Nanobody swaps against ribosomal protein uS2c

The target was small ribosomal subunit protein uS2c (rps2) from Bigelowiella natans.

Target sequence: MNFELKNFNTIRINKNQTILIKTTNLENSSKEDTYQFILKMLKAGVHFGHKIKKWNPKMSPFIYQKLQGIHIIDIIQSYTYLKKACKLVYSKSLTDNYNTFLFVGTKKQSPIPNSIFYHASRCNSFYINNKWLSGMLTNWENTTRSINTLKYLKVYQKTNMFSKLSMKTHSIIDKKKNRLEKYFGGIQNMTSLPSTVILVGQHNEITASKECRKLGINNITILDTDCNPEFVDLFIPANDDSSSSLNLILGELQVAINIGRQKFCENLKTWKNSSSILKQI

Starting nanobody, numbered sequentially along the chain: EVQLVESGGGLVQPGGSLRLSCAASGFTFSDNYMAWYRQAPGKGRELVAGIYSDDSTSYADSVKGRFTISRDNAKNTLYLQMNSLRPEDTAVYYCARDDYTWGSYRYEDHWGQGTLVTVSS

This is the structural model for those sequences.
Amino acid sequence: MNFELKNFNTIRINKNQTILIKTTNLENSSKEDTYQFILKMLKAGVHFGHKIKKWNPKMSPFIYQKLQGIHIIDIIQSYTYLKKACKLVYSKSLTDNYNTFLFVGTKKQSPIPNSIFYHASRCNSFYINNKWLSGMLTNWENTTRSINTLKYLKVYQKTNMFSKLSMKTHSIIDKKKNRLEKYFGGIQNMTSLPSTVILVGQHNEITASKECRKLGINNITILDTDCNPEFVDLFIPANDDSSSSLNLILGELQVAINIGRQKFCENLKTWKNSSSILKQI
Amino acid sequence: EVQLVESGGGLVQPGGSLRLSCAASGFTFSDNYMAWYRQAPGKGRELVAGIYSDDSTSYADSVKGRFTISRDNAKNTLYLQMNSLRPEDTAVYYCARDDYTWGSYRYEDHWGQGTLVTVSS
Repeated sequence: MNFELKNFNTIRINKNQTILIKTTNLENSSKEDTYQFILKMLKAGVHFGHKIKKWNPKMSPFIYQKLQGIHIIDIIQSYTYLKKACKLVYSKSLTDNYNTFLFVGTKKQSPIPNSIFYHASRCNSFYINNKWLSGMLTNWENTTRSINTLKYLKVYQKTNMFSKLSMKTHSIIDKKKNRLEKYFGGIQNMTSLPSTVILVGQHNEITASKECRKLGINNITILDTDCNPEFVDLFIPANDDSSSSLNLILGELQVAINIGRQKFCENLKTWKNSSSILKQI
Repeated sequence: EVQLVESGGGLVQPGGSLRLSCAASGFTFSDNYMAWYRQAPGKGRELVAGIYSDDSTSYADSVKGRFTISRDNAKNTLYLQMNSLRPEDTAVYYCARDDYTWGSYRYEDHWGQGTLVTVSS
């Protein structure tokens, strides 16, 4: 019974959280729906790669043709890999553990940091969108200490003792708190390592990729024509420069995560009712 | 049509071992999330272990280090090796498959009938 899936535009999980789900029209579950989604990907510019000279030859299997000095990514492969990635993140979201997903994208002067923040926030997931510090995952104990320091300073700045400190001390503490917020704000509520990391902008996130590999954490990456597919576990060959391309791809991952979490919540309700019946047996 | 049939349950003493099997048919086994759930008397059903399409695994905290999920794609069979069993592990164990249809945003799950595991001295 899948009655609740027909209402995908907004999901309220609990408390004051509201989740906006970006949906495809579910009433059209045919090969026409596949064609329309591919048209949507084309309109978003998912298939526009980088200039031919900047390509990585290892991306050759995913390039369809050259056009006007740039490589055109094979949109059918983009669709296939996106489908696979969405199915995977859905299955990994069948849990009440919100530490599962970490979105990473820090490339300055690009749509990546904002798109990462927007989509991670909308599926109750964590993000790093300013700068990846070496050891953020591989040195998790140190990362946890930094998170705890950030939380402490936020509380301390509201105390009467803080208000009595010199202006110089005030400035030093404020600078430390702001730096910690900049780097750790997106993960300050994480209590354990993620099982899955979603990366955008491989060249800026090489350290994050290496940390995931060392820890055995799944790495899903959007790979443009200048990227190396050998460094990732699952990838989506796609344009990583345009806001419309990123928002379409991350939006589909966001929706898949939210549906899986909703499914798990519905299962918990059903299982509680069955438990009450089983007590009588 | 999708069918899941569990076997291998039984009575075992604390500290003992059992291996549960789930024979599956009617779908592409290797492309799916498969999981073991359990339901103890008077309690809700809970996730025990899962295996994803990329062969990564997950475990409930209560069973980490004691239970191992695996599958044999050639035989379309899911396994749960249960070691160092405790009385708290007494439950009906269910094999489950969950499939997500991307594009239509629909999901479908399938459950076996369950196999009883009893751990008592």

All structures and effects on binding were computer predictions, not measurements.

Step 1 made D31K in CDR1 and Y107L in CDR3. With these swaps, predicted affinity fell far below that of the starting design, which stayed the running best. Binder Asp31 had only grazed target Lys87, while Tyr107 had rested against target Tyr90, Ile259 and Lys263. The variant could not be placed reliably, so its contacts were unknown. Losing the aromatic ring or putting a positive charge near Lys87 could each have hurt.

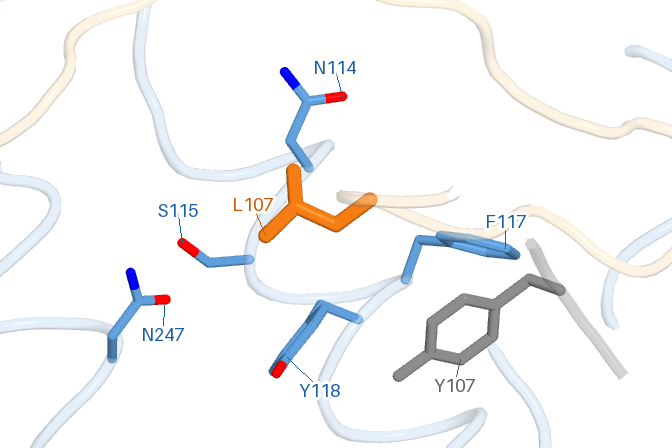
Y107L, with the old binder laid onto the new pose, showing the old side chain in gray, the new in orange and target residues, including Phe117 and Tyr118, in blue. Dashes in these pictures mark polar contacts in a single prediction; the description keeps to bonds found in a majority of the models.

Step 2 paired F27S in CDR1 with E108T in CDR3. Placed in the running best, they left modelled binding about where it was and were not kept. Neither position held a steady target contact before or after. The pose shifted, breaking the contact of binder Gln39 with target Leu278, the hydrogen bond from Asp54 to target Asn218 and the salt bridge from Asp99 to target Lys87, with little net effect.

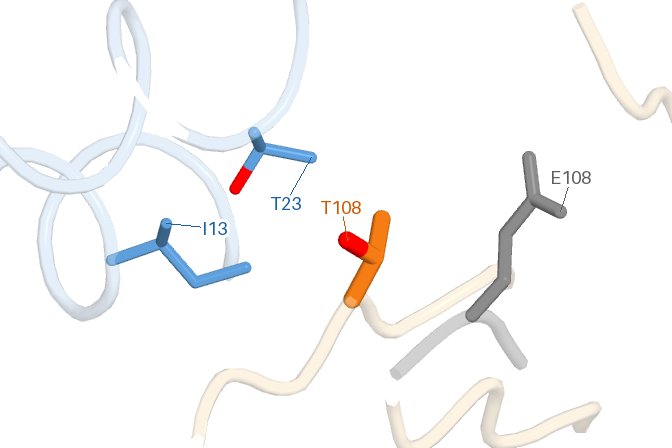
E108T, with target Ile13 and Thr23.

Step 3 combined N32E in CDR1 with E108T. Against the target, the variant was predicted to perform on par with the running best, and it was set aside. Binder Asn32 had lacked a stable partner, whereas Glu32 formed a salt bridge with target Lys87 in a shifted pose. Position 108 remained unengaged. The new charge pair may only have repaid the cost of shedding water.

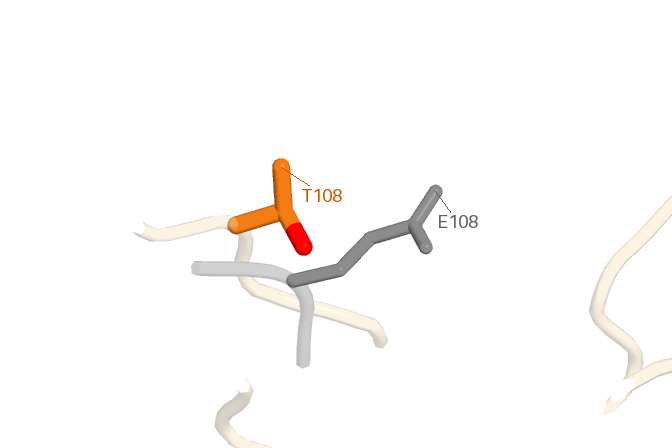
E108T, with no target residue close enough to draw.

Step 4 tried S53P in CDR2 with E108T. The computed result read as a slight loss in affinity, and the pair was dropped. Binder Ser53 had brushed target Leu88, Pro53 brushed both Leu88 and Ser91, and Thr108 found no partner. In the framework, Gln39 left target Leu278 and Gly44 lost its backbone hydrogen bond to target Ser275. Proline's rigidity may have changed how the nanobody sat.

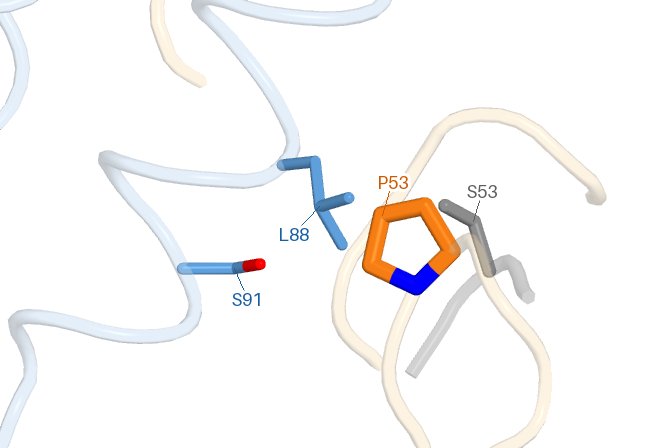
S53P, with target Leu88 and Ser91.

Step 5 made N32T and E108T. The variant's predicted binding slightly outperformed the running best, and both swaps were carried forward. Neither the old residues nor the threonines touched the target consistently. Elsewhere, binder Tyr100 gained a backbone hydrogen bond to target Lys87, so any benefit seemed indirect and could not be assigned to either swap.

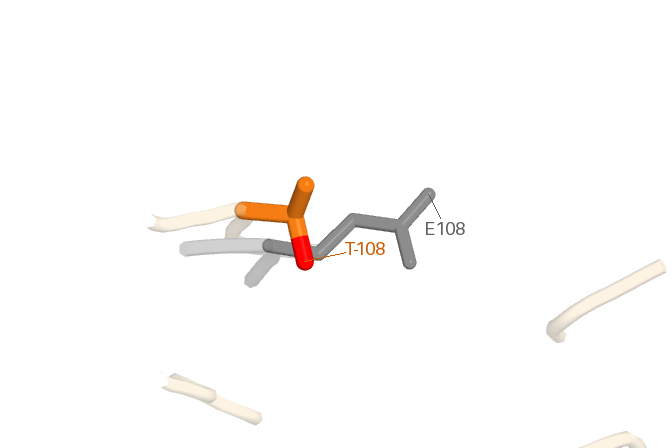
E108T, with no target residue within drawing distance.

Step 6 made T32N, restoring the original asparagine, together with S53E. With these swaps, predicted affinity increased, and the variant became the running best, carrying Glu53 and Thr108. Binder position 32 stayed out of contact. Where Ser53 had only skimmed target Leu88, Glu53 hydrogen-bonded to target Ser91, although the backbone bond from Tyr100 to target Lys87 disappeared. The longer side chain plausibly helped by reaching a hydroxyl on the target helix, but it was not tested alone.

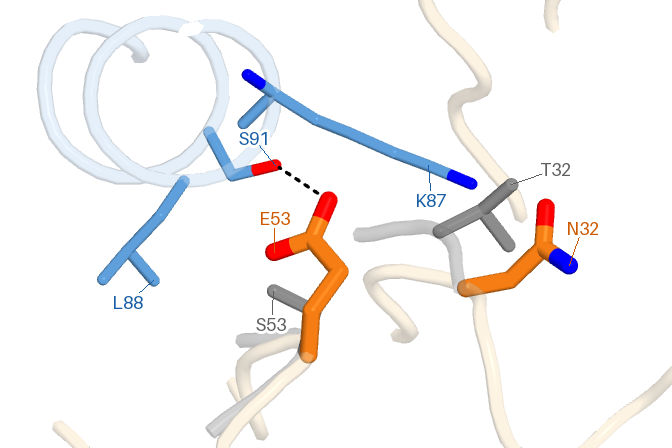
S53E and T32N, with target Lys87, Leu88 and Ser91.

Step 7 introduced N32A and E53S. In the running best, they shifted modelled binding unfavorably and were discarded. Binder Ala32, like Asn32, had no lasting contact. Ser53 gave up the hydrogen bond to target Ser91 for a faint touch on Leu88, which seemed the likelier cause. Binder Tyr100 gained packing and a backbone hydrogen bond with target Lys87, but these did not make up the difference.

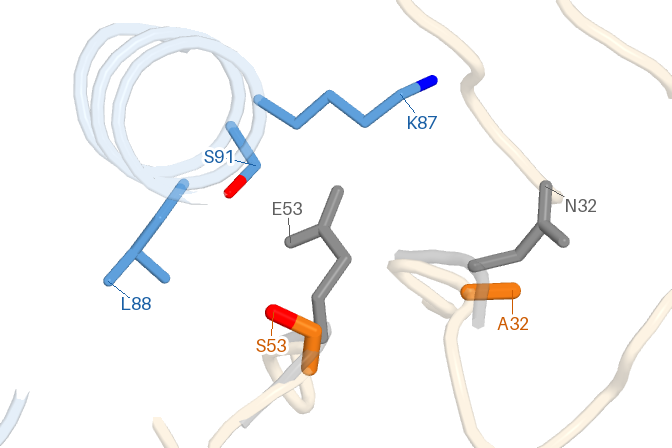
E53S and N32A, with target Lys87, Leu88 and Ser91.

Step 8 coupled E53S with D99T in CDR3. The variant was predicted to perform far worse against the target than the running best and was not kept. Binder Glu53 had bonded to target Ser91, and Asp99 had formed a salt bridge with target Lys87. No trustworthy pose emerged afterward. Neutral threonine cannot supply that charge pair, which may have compounded the loss at position 53. However, the same bridge had vanished harmlessly in step 2, so the aspartate may also have supported the loop's shape.

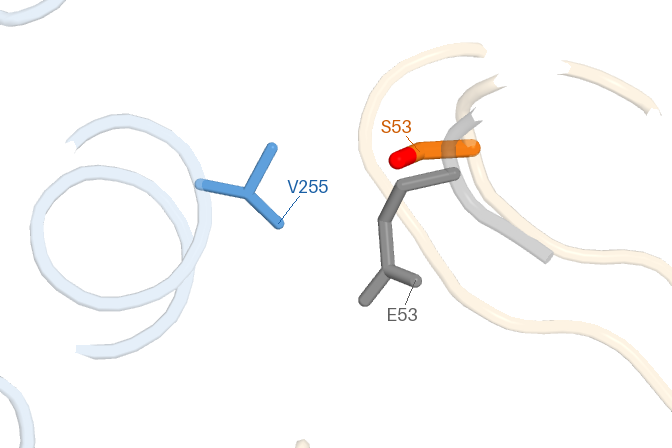
E53S, with the old binder laid onto the new pose and target Val255 drawn.

Step 9 joined E53S to S104D in CDR3. The prediction pointed to a loss in affinity, so the running best stood. Binder Ser53 again traded the bond to target Ser91 for a light touch on Leu88. Ser104 had grazed target Glu27 and Ser29, while Asp104 sat near the negative charge of target Asp33. Repulsion from this acidic patch may have added to the cost, despite new packing between binder Tyr100 and target Lys87.

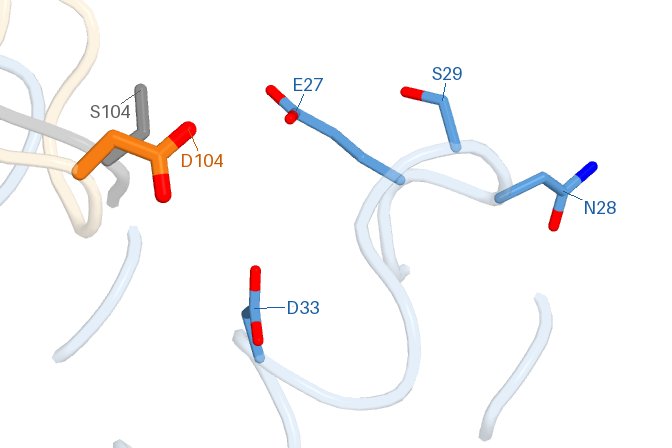
S104D, with target Glu27, Asn28, Ser29 and Asp33.

Step 10 made E53S with T101V in CDR3. The variant's computed binding underperformed the running best, and neither swap was retained. The bond to target Ser91 was lost again, and binder Val101 lacked threonine's marginal contact with target Ser29. Binder Asp54 gained a salt bridge to target Lys92 and Tyr100 engaged target Lys87, but Asp98, Tyr105 and Trp111 came away from target Leu94, Ile259 and Trp271, respectively. The recurring losses with Ser53 implicated it, although it always came with another swap.

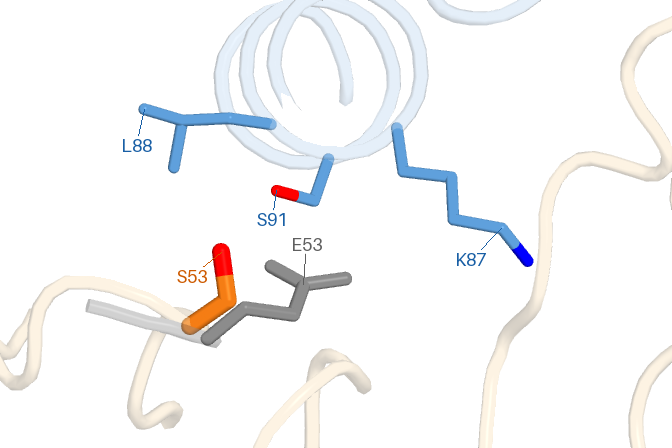
E53S, with target Lys87, Leu88 and Ser91.

Step 11 brought E53N and S58R in CDR2 together with Y105H in CDR3. With all three in place, predicted affinity increased, and this became the running best. Binder Asn53 exchanged the bond to target Ser91 for one to the backbone of Lys84, and it also lay against Leu88. Arg58 reached the backbone of target Leu94, where Ser58 had made no steady contact. Both new side chains are hydrogen-bond donors, well suited to backbone carbonyls.

Binder His105 preserved tyrosine's hydrogen bond to target Glu252 and its contact with Val255, but no longer packed against Glu252 or Ile259. Binder Tyr100 regained its backbone bond to target Lys87, while Asp54 lost its bond to target Asn218. The new CDR2 bonds offered a plausible explanation, though no single swap could be credited.

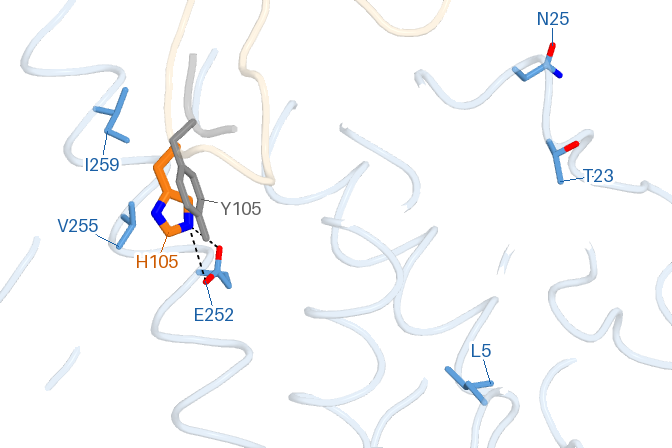
Y105H, with target residues including Glu252, Val255 and Ile259.

Step 12 tested G50A in CDR2 and T101E in CDR3. Added to the running best, they left predicted binding essentially unchanged and were not adopted. Binder Ala50 just reached target Thr95, which glycine had not, and framework Leu47 settled against the same residue. Glu101, like Thr101, had no steady partner. Binder Tyr100 lost its backbone bond to target Lys87, so small gains and losses may have cancelled.

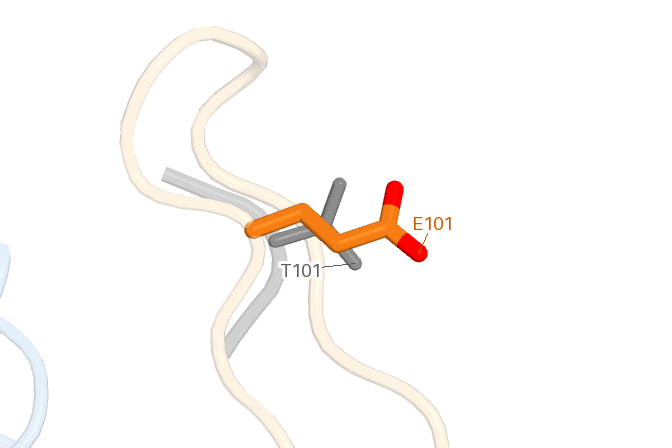
T101E, with no target residue near enough to show.

Step 13 made D98M and W102F, both in CDR3. Against the target, the variant was modelled as performing on par with the running best, which was retained. Binder Asp98 had hydrogen-bonded to target Tyr90, contacted Tyr90 and Leu94, and formed a salt bridge with Lys263. Met98 instead lay against target Leu94 and Trp271. Binder Phe102 occupied the same pocket as tryptophan, lined by target Phe37, Tyr79, Leu82, Lys83, Cys86 and Glu252, but lacked the ring NH to bond with Glu252. Binder Arg97 also came near the like charge of target Lys87. New nonpolar contact may have offset the polar losses.

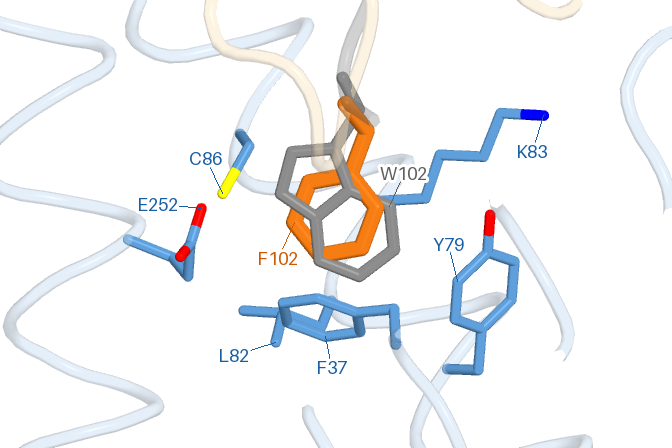
W102F, with target Phe37, Tyr79, Leu82, Lys83, Cys86 and Glu252.

Step 14 made R58W alone. The computed result read as a loss in affinity, and binder Arg58 was kept. Tryptophan replaced the hydrogen bond to the backbone of target Leu94 with packing against Thr95 and Trp271. The pose shifted, with framework Tyr37 and Arg45 leaving target Trp271, and binder Tyr52 leaving target Leu88. New hydrogen bonds from binder Thr28 to target Glu27 and from Arg45 to target Thr270 did not compensate. The bulky ring apparently cost a useful bond and disturbed established packing.

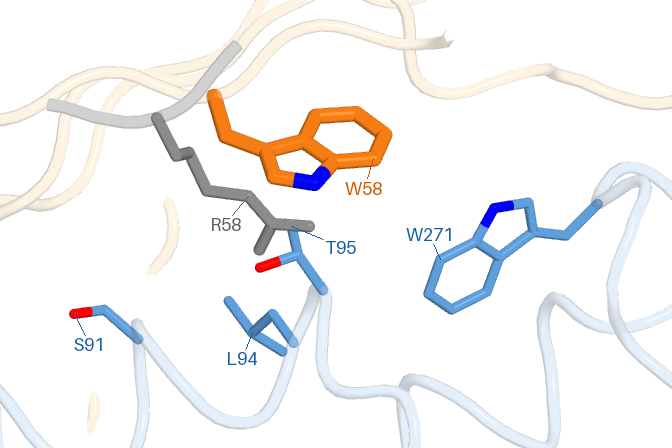
R58W, with target Ser91, Leu94, Thr95 and Trp271.

Step 15 combined N53S, R58H and T101E. The variant's predicted binding underperformed the running best, and the swaps were dropped. Binder Ser53 lost the bond to the backbone of target Lys84 and only skimmed Leu88. His58 leaned on target Thr95 instead of bonding to Leu94, and position 101 stayed unengaged. In the shifted pose, binder Asp54 and Ser56 gained polar contacts with target Lys92, while Tyr52 left target Leu88. The shorter side chains at 53 and 58 probably could not reach the target backbone, though their effects were not separated.

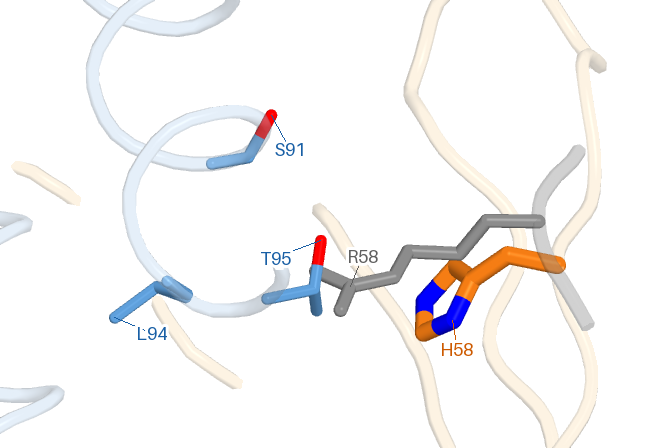
R58H, with target Ser91, Leu94 and Thr95.

The overall best was the design from step 11, which differed from the start by S53N, S58R, Y105H and E108T. It was predicted to bind far better than the starting nanobody, and its interface was modelled with confidence.

Final sequence: EVQLVESGGGLVQPGGSLRLSCAASGFTFSDNYMAWYRQAPGKGRELVAGIYNDDSTRYADSVKGRFTISRDNAKNTLYLQMNSLRPEDTAVYYCARDDYTWGSHRYTDHWGQGTLVTVSS

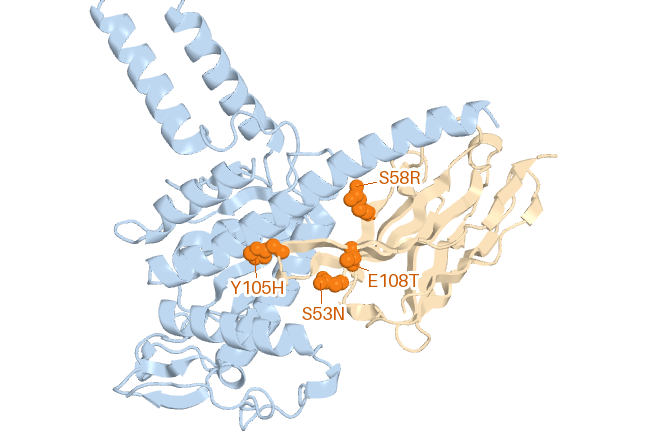
The whole final complex, with the target in pale blue, the binder in pale orange and the side chains changed by S53N, S58R, Y105H and E108T as orange spheres.

Taken together, the predictions favored a binder that laid aromatic CDR3 side chains across the target's helices. Tyr100 sat against target Cys86, Tyr90, Ala256 and Ile259, Tyr107 against Tyr90, Ile259 and Lys263, and Trp102 in the pocket around Phe37 and Tyr79. Phenylalanine at 102 was tolerated alongside methionine at 98, and either tyrosine or histidine at 105 could bond to target Glu252. Acidic binder residues met the nearby lysines, with Asp99 pairing with target Lys87, and Asp98 and Asp109 with Lys263. Binder Tyr33 and Tyr52 covered the stretch from target Leu88 to Leu94, while framework Tyr37, Arg45 and Trp111 gathered around target Trp271.

In CDR2, the predictions favored polar side chains long enough to hydrogen-bond to the target: asparagine or glutamate at 53, and arginine at 58. Binder positions 32, 101 and 108 showed no clear preference of their own. The clearest thing to avoid was tryptophan at 58. On the less direct evidence of combined swaps, the predictions also disfavored serine or proline at 53, histidine at 58, an acid at 104 beside target Asp33, and especially the pairs that removed Asp99 or Tyr107.